Side-chain replacements in a minibinder against a helix-turn-helix protein

The starting design is a 94-residue minibinder that lies with its second and third helices against a helix-turn-helix protein from an unclassified member of the Dolichocephalovirinae. The target sequence may represent a single domain of that protein. All structures and effects on binding described here are computed, and none has been measured.

Target sequence: MPRPIDQRVSDHVGAVVAETREKRGLSRAELARGMGISEVAMHHYEKGNRRITVDNLFTLASLLGKPVSHFYKGLEIEGPAALTPAPRAKVKTSA

Starting binder sequence: HHRRHLTAAEQRRELREAERFRRQAETVYARIMKYAPLLAPSDVRDLMNLFREFMDAYQALRADPEAVSIAEVREYLQMLEDSYEFAQEKARAA

The predicted pose of the binder on its target:
Amino acid sequence: MPRPIDQRVSDHVGAVVAETREKRGLSRAELARGMGISEVAMHHYEKGNRRITVDNLFTLASLLGKPVSHFYKGLEIEGPAALTPAPRAKVKTSA
Amino acid sequence: HHRRHLTAAEQRRELREAERFRRQAETVYARIMKYAPLLAPSDVRDLMNLFREFMDAYQALRADPEAVSIAEVREYLQMLEDSYEFAQEKARAA
């Protein structure tokens, strides 16, 4: 199954992880160790090649000292329009 | 996951494309593995696992093109190609 999310979103989040890590003076190897993953796996997260699960994003945010929302900052991609709930069907007669 | 509907011509096209991807994946994997002495054991293990994921997707598509998307095989190939960039980076830093 191809990835269900927009590649541009994954690219953006990964880039912000890399940027935030670099601003903290952390090597990719150091962040990977904190995550308990290989450095090449961290490389793929930062490149947007592998989806970051919600639990791994929480861990990344904690290790980097940022709220999860930080990793979506500056994202200039419009998501789909908000859903409008369908009108509820009403039963006019009951037996 | 639901099956895709493909014409016979579409199945043949995807099988030819998958075979091209397999050759590319084997070539890039061989290049990556020449760097193995410069990589951490956990990196080598994950790169070997990535190639297995590619081959599993390739073999599944070969067995049933309507059950496995060519896009999934392409995605694993792209990860291998980006892993070659990772290996080159480590070699330059050594």

On binder helix 2, Asp43, Asp46 and Leu47 meet the target around Ser38, Glu39 and Val40, where a loop leads into a helix, and Glu53 pairs with Arg50 in another target loop. On binder helix 3, Met79, Asp82 and Ser83 face the target's His43, His44, Asn49 and Arg50, while Phe86 rests against its Arg28, Glu39, Val40 and His43. The binder's Glu85, Glu89 and Lys90 form salt bridges with target Lys47, Arg28 and Glu39, respectively. Every replacement is made in the binder, and each variant is compared with its parent, the best design up to that point.

Variant 1. D82T/E89D alters two acidic residues on helix 3. In the parent, Asp82 hydrogen bonds to target Asn49, packs against it and makes a backbone hydrogen bond with target His43, while Glu89 pairs with target Arg28. Predicted binding strength is lower than for the parent. Thr82 keeps both hydrogen bonds and adds packing against target His43, His44 and Lys47, but Asp89 has no stable partner. Aspartate is one methylene shorter than glutamate and probably cannot reach the arginine, although the effects of the two replacements cannot be separated.

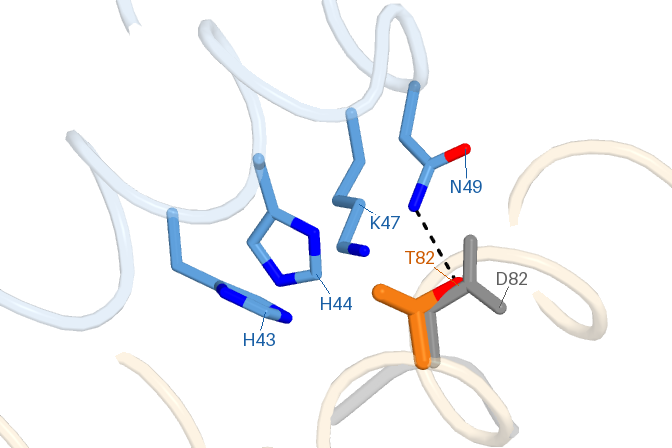
D82T beside target His43, His44, Lys47 and Asn49, with the old side chain in gray, the new one in orange and target residues in blue. In every panel, a dashed line is a polar contact in that particular model; the text follows the consensus of the predictions, so the two can differ.

Variant 2. D43E lengthens an acidic side chain on helix 2. Asp43 hydrogen bonds to the backbone of target Glu39 and Val40 and packs against Val40, while lying close to the negative charge of Glu39. The computed verdict is a greatly impaired binder. The variant cannot be placed reliably on the target, so its contacts are unknown. A short carboxylate is well suited to accepting hydrogen bonds from exposed backbone amides at the start of a helix, and the extra methylene may spoil that geometry.

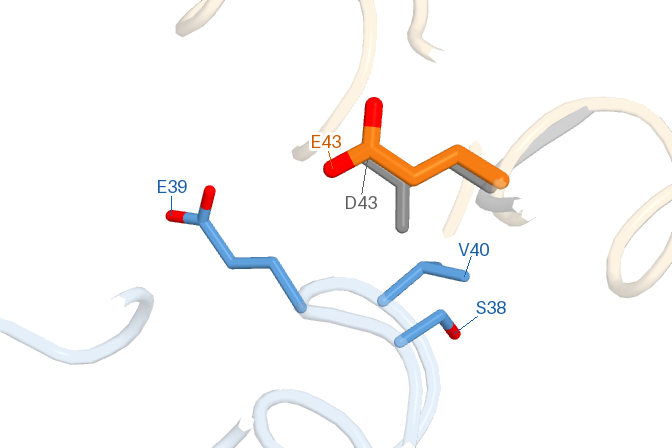
D43E with target Ser38, Glu39 and Val40.

Variant 3. K90Y puts an aromatic ring on helix 3 in place of a lysine that both packs against target Glu39 and forms a salt bridge with it. Introducing it brings a predicted decline in binding. Tyr90 still lies against Glu39, and binder Met79 gains contact with target Asn49, but the salt bridge is gone. Neutral packing appears to be a poor substitute for a positive charge beside this glutamate.

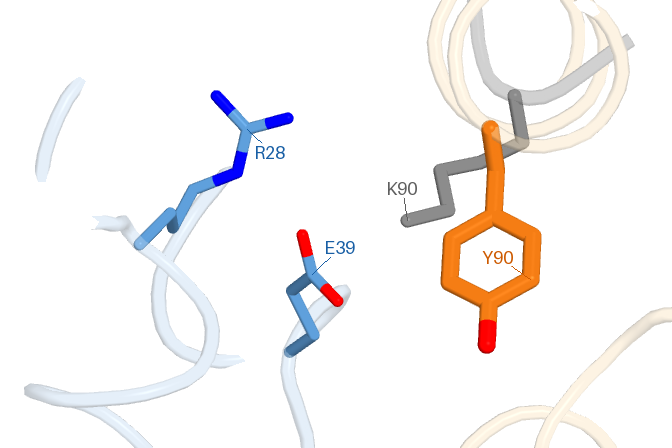
K90Y with target Arg28 and Glu39.

Variant 4. D46V/E72A removes two negative charges. Asp46, on helix 2, hydrogen bonds to target Ser38, whereas Glu72, on helix 3, has no persistent contact with the target. Bearing both replacements, the binder is expected to bind less strongly. Val46 packs against target Val40 in place of the hydrogen bond, Ala72 remains out of contact, and binder Met79 again picks up target Asn49. The decline could come from the lost hydrogen bond or from an indirect effect of position 72.

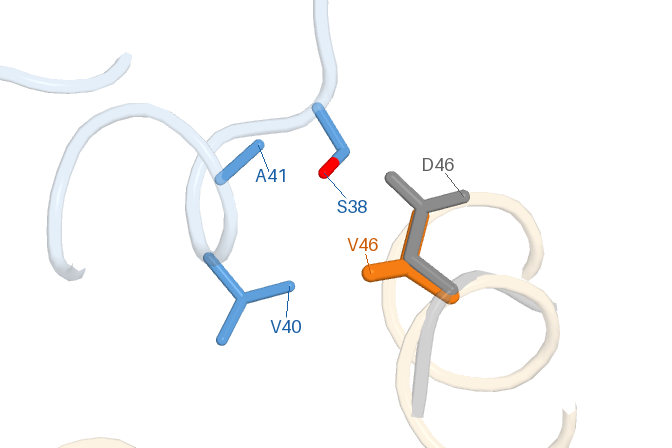
D46V with target Ser38, Val40 and Ala41.

Variant 5. L47I exchanges the helix 2 leucine that packs against target Val40 for its beta-branched isomer. Engineered into the parent, it tightens modelled binding. Ile47 contacts the same valine, and the new interactions appear on helix 3: binder Gln78 and Met79 pack against target Asn49, and Met79 makes a backbone hydrogen bond with target His44. The different shape may let the whole binder settle more closely while keeping a hydrophobic partner for Val40. This variant becomes the parent.

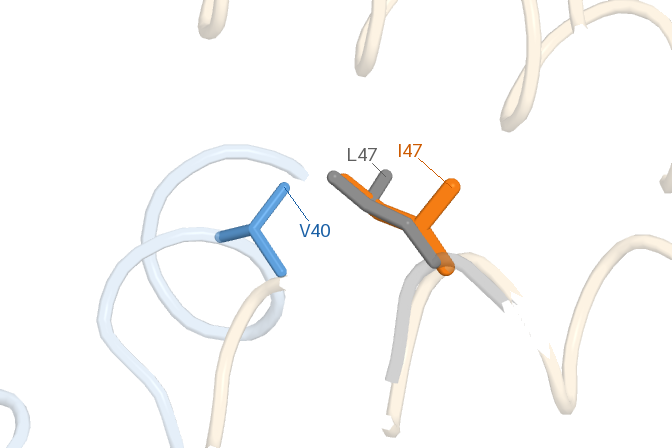
L47I with target Val40.

Variant 6. D46V is now made alone, in a parent whose Asp46 hydrogen bonds to target Ser38 and packs against it. Binding is predicted to hold at about the same level. Val46 gives up Ser38 and leans on target Val40, so a hydrophobic contact seems to compensate for a polar one. This casts suspicion on E72A in variant 4, although the parents differ. The L47I design remains the parent.

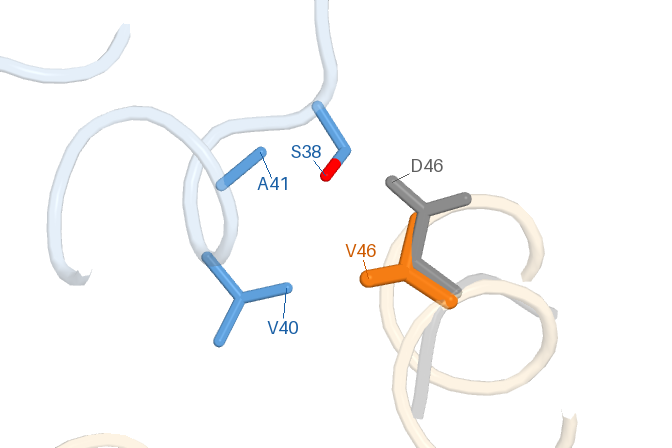
D46V with target Ser38, Val40 and Ala41.

Variant 7. L50I/E75H changes a residue on each interface helix. Leu50, on helix 2, only grazes target His44, and Glu75, on helix 3, forms a salt bridge with target Arg51. Computed binding strength is higher than for the parent. Ile50 packs against His44, while His75 trades the salt bridge for packing against target Asn49 and a hydrogen bond to its backbone. The pairing of binder Glu53 with target Arg50, absent in the parent, returns, and binder Lys90 is no longer close to the like charge of target Arg28. Binder Gln78 loses its contact with Asn49, and Met79 its backbone hydrogen bond with His44.

A closer fit against His44 and the adjoining target loop plausibly explains the gain, but neither replacement can be credited alone. Both are carried forward with L47I as the new parent.

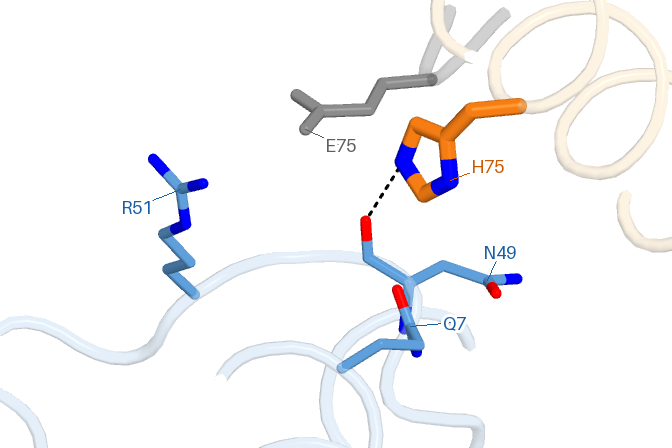
E75H with target Gln7, Asn49 and Arg51.

Variant 8. D43E/I47R changes two helix 2 residues that pack against target Val40, one of which, Asp43, also hydrogen bonds to the backbone of target Glu39 and Val40. The predicted result is a severely impaired binder, for which no dependable bound arrangement emerges. A long, charged arginine is probably an unsuitable neighbor for the valine. However, D43E alone had a similar effect in variant 2, so the share due to I47R is unknown.

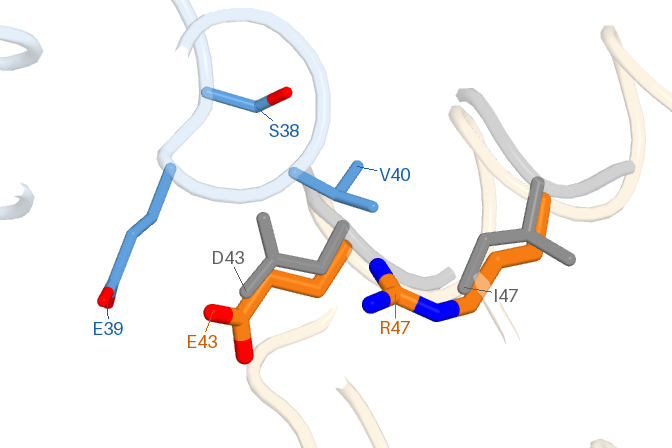
D43E/I47R, laid onto the parent's pose, with target Ser38, Glu39 and Val40.

Variant 9. F86M replaces the helix 3 ring that lies against target Arg28, Glu39, Val40 and His43 with a flexible, unbranched side chain. With this replacement, modelled binding declines. Met86 touches the same residues, and binder Asp46 gains packing against target Val40, so the contacts do not explain the result. One possibility is that methionine pays more for being held in a single conformation.

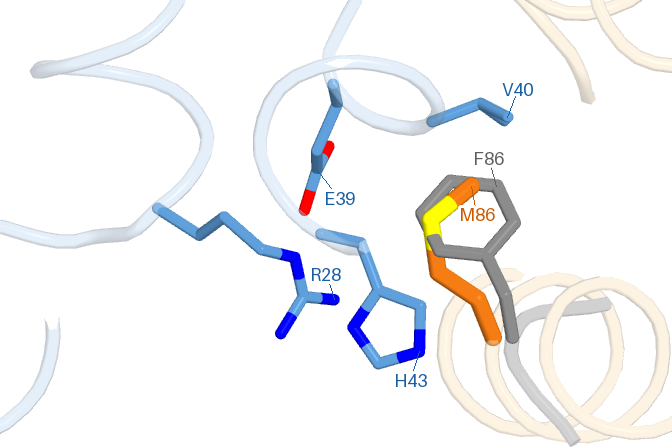
F86M with target Arg28, Glu39, Val40 and His43.

Variant 10. D46V is tested in the parent that carries L47I/L50I/E75H, where Asp46 still hydrogen bonds to target Ser38. Bearing the valine, the binder is predicted to bind with essentially unchanged strength. As in variant 6, Val46 packs against target Val40 instead. Position 46 appears able to use either of these neighboring target residues, and the parent keeps its aspartate.

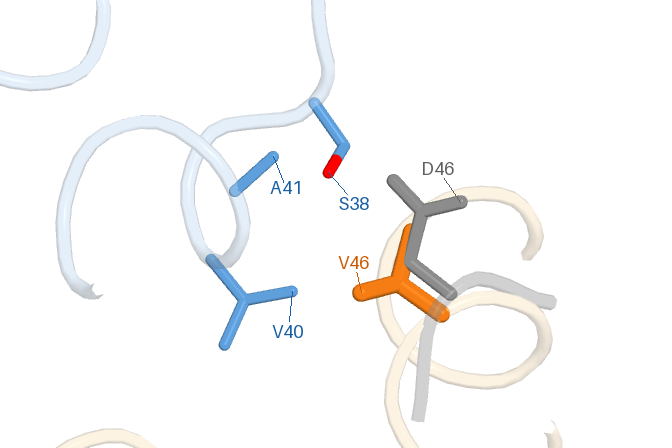
D46V with target Ser38, Val40 and Ala41.

Variant 11. D43E is made alone in the same parent, whose Asp43 packs against target Val40 and hydrogen bonds to the backbone of target Glu39 and Val40. The replacement loosens computed binding. This time the complex can be modelled: Glu43 keeps the packing and stays near the like charge of Glu39, but the backbone hydrogen bonding is lost. The longer side chain thus seems to retain the repulsion without the interaction that offsets it, which agrees with variants 2 and 8.

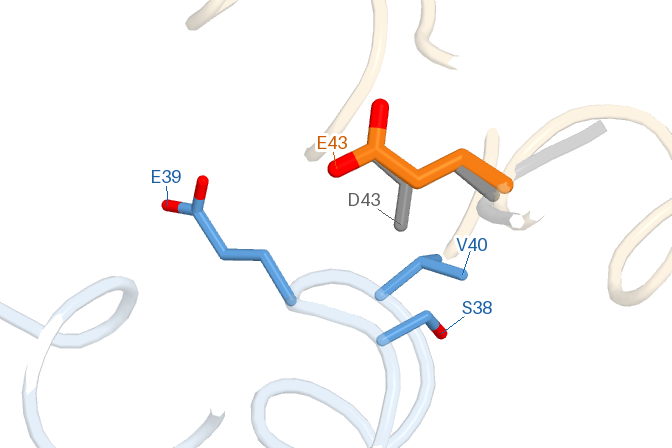
D43E with target Ser38, Glu39 and Val40.

Variant 12. S42A/E53D trims two side chains on helix 2. Ser42 makes only marginal contact with target Ser38, and Glu53 forms a salt bridge with target Arg50. Binding is expected to worsen. Ala42 is as peripheral as the serine was, while Asp53 has no lasting contact with the target. The lost salt bridge is the likelier cause, though S42A is not tested separately. As at position 89, the same charge on a shorter side chain apparently falls short of an arginine.

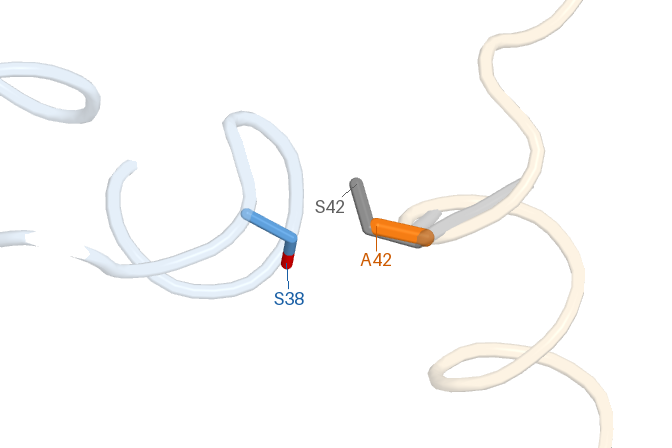
S42A with target Ser38.

Variant 13. E53K/M79A reverses the charge that pairs with target Arg50 and shortens the helix 3 methionine that packs against target His44, Asn49 and Arg50. Predicted binding strength is far lower than for the parent. Lys53 finds no steady partner, and Ala79 only brushes His44 and Asn49. Arg50 therefore loses both its counter-charge and its nonpolar support, which together may account for the size of the drop.

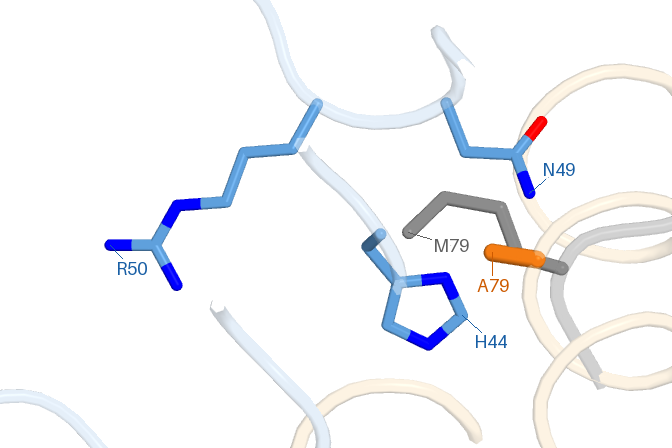
M79A with target His44, Asn49 and Arg50.

Variant 14. H75L puts an aliphatic side chain on helix 3 where histidine packs against target Asn49 and hydrogen bonds to its backbone. The modelled outcome is a much weaker binder. Leu75 cannot form a side-chain hydrogen bond and scarcely reaches Asn49. Both glutamate and histidine found polar partners from this position, which suggests that this part of the target calls for a polar group. The result supports a role for His75 in the parent, without establishing its share of the gain in variant 7.

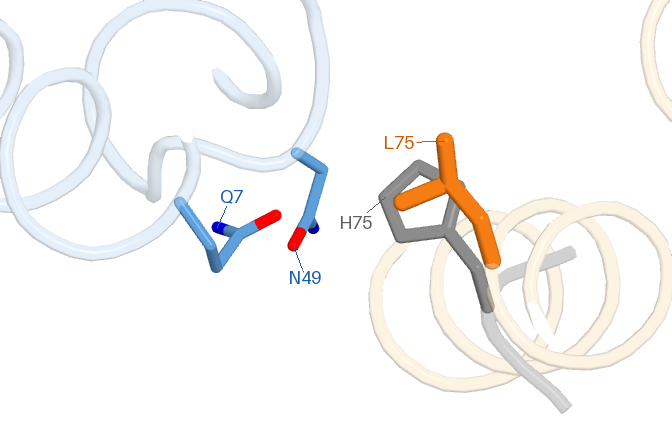
H75L with target Gln7 and Asn49.

Variant 15. F86V places a small, branched side chain at the position where phenylalanine contacts target Arg28, Glu39, Val40 and His43. Introducing it produces no clear shift in predicted binding. Val86 loses Arg28 but keeps the other three. Binder Met79 regains its backbone hydrogen bond with target His44 and binder Glu85 hydrogen bonds to target His43, although binder Glu89 now lies near the like charge of target Glu39. These adjustments may balance out. Taken with variant 9, the result suggests that limited flexibility matters more here than size or aromaticity. The parent keeps Phe86.

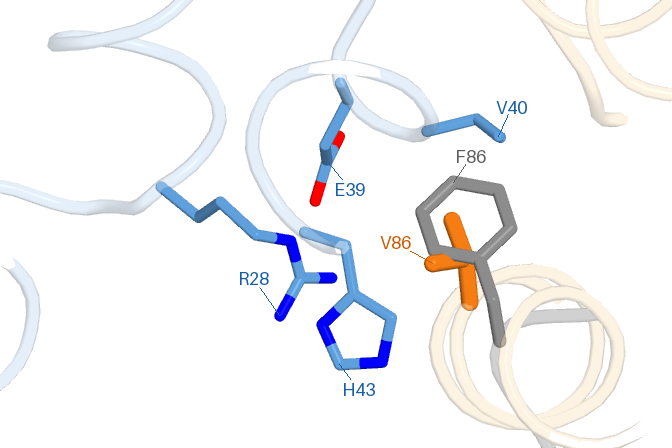
F86V with target Arg28, Glu39, Val40 and His43.

Variant 16. E53R, made alone, puts a positive charge on helix 2 in place of the glutamate that pairs with target Arg50. Bearing it, the binder is computed to bind less strongly. Arg53 makes no stable contact, and binder Met79 loses its packing against Arg50. Aspartate, lysine and arginine all fail to engage the target from this position, so it seems to need both a negative charge and the reach of glutamate. The larger drop in variant 13 hints at an added cost from M79A, although lysine and arginine need not behave alike.

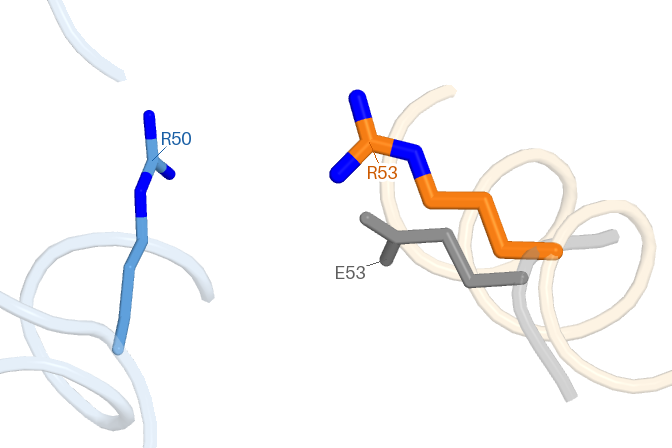
E53R with target Arg50.

The best design overall is variant 7, which carries L47I/L50I/E75H. It is predicted to bind far better than the starting design, and its interface is modelled with confidence.

Final binder sequence: HHRRHLTAAEQRRELREAERFRRQAETVYARIMKYAPLLAPSDVRDIMNIFREFMDAYQALRADPEAVSIAEVRHYLQMLEDSYEFAQEKARAA

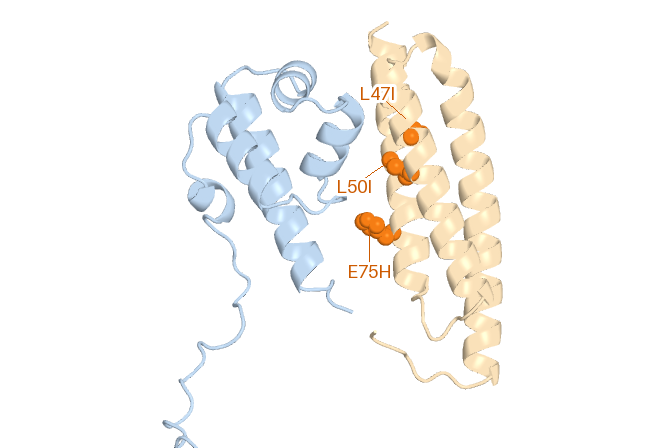
The final complex, with the target in pale blue, the binder in pale orange and the side chains that differ from the starting design as orange spheres.

For this target, the predictions favor a binder that combines compact hydrophobic packing with polar groups of well-matched length. On helix 2, they favor aspartate at position 43 against the backbone of target Glu39 and Val40, isoleucine at 47 against target Val40, and glutamate at 53 opposite target Arg50. Isoleucine at 50, against target His44, is favored as a pair with histidine at 75, which engages target Asn49 from helix 3. The rest of helix 3 is best left with Met79 across target His44, Asn49 and Arg50, Glu89 opposite target Arg28, and Lys90 opposite target Glu39, though the evidence for positions 79 and 89 comes only from double replacements. Binder Asp82 and Ser83 supply further hydrogen bonds but are not tested individually.

Position 46 accepts aspartate or valine, and position 86 accepts phenylalanine or valine but fares worse with methionine. The predictions argue against lengthening Asp43, placing leucine at 75, reversing the charge at 53 or replacing Lys90 with tyrosine. With less certainty, they also discourage arginine at 47, alanine at 79 and shortening either of the glutamates that reach a target arginine.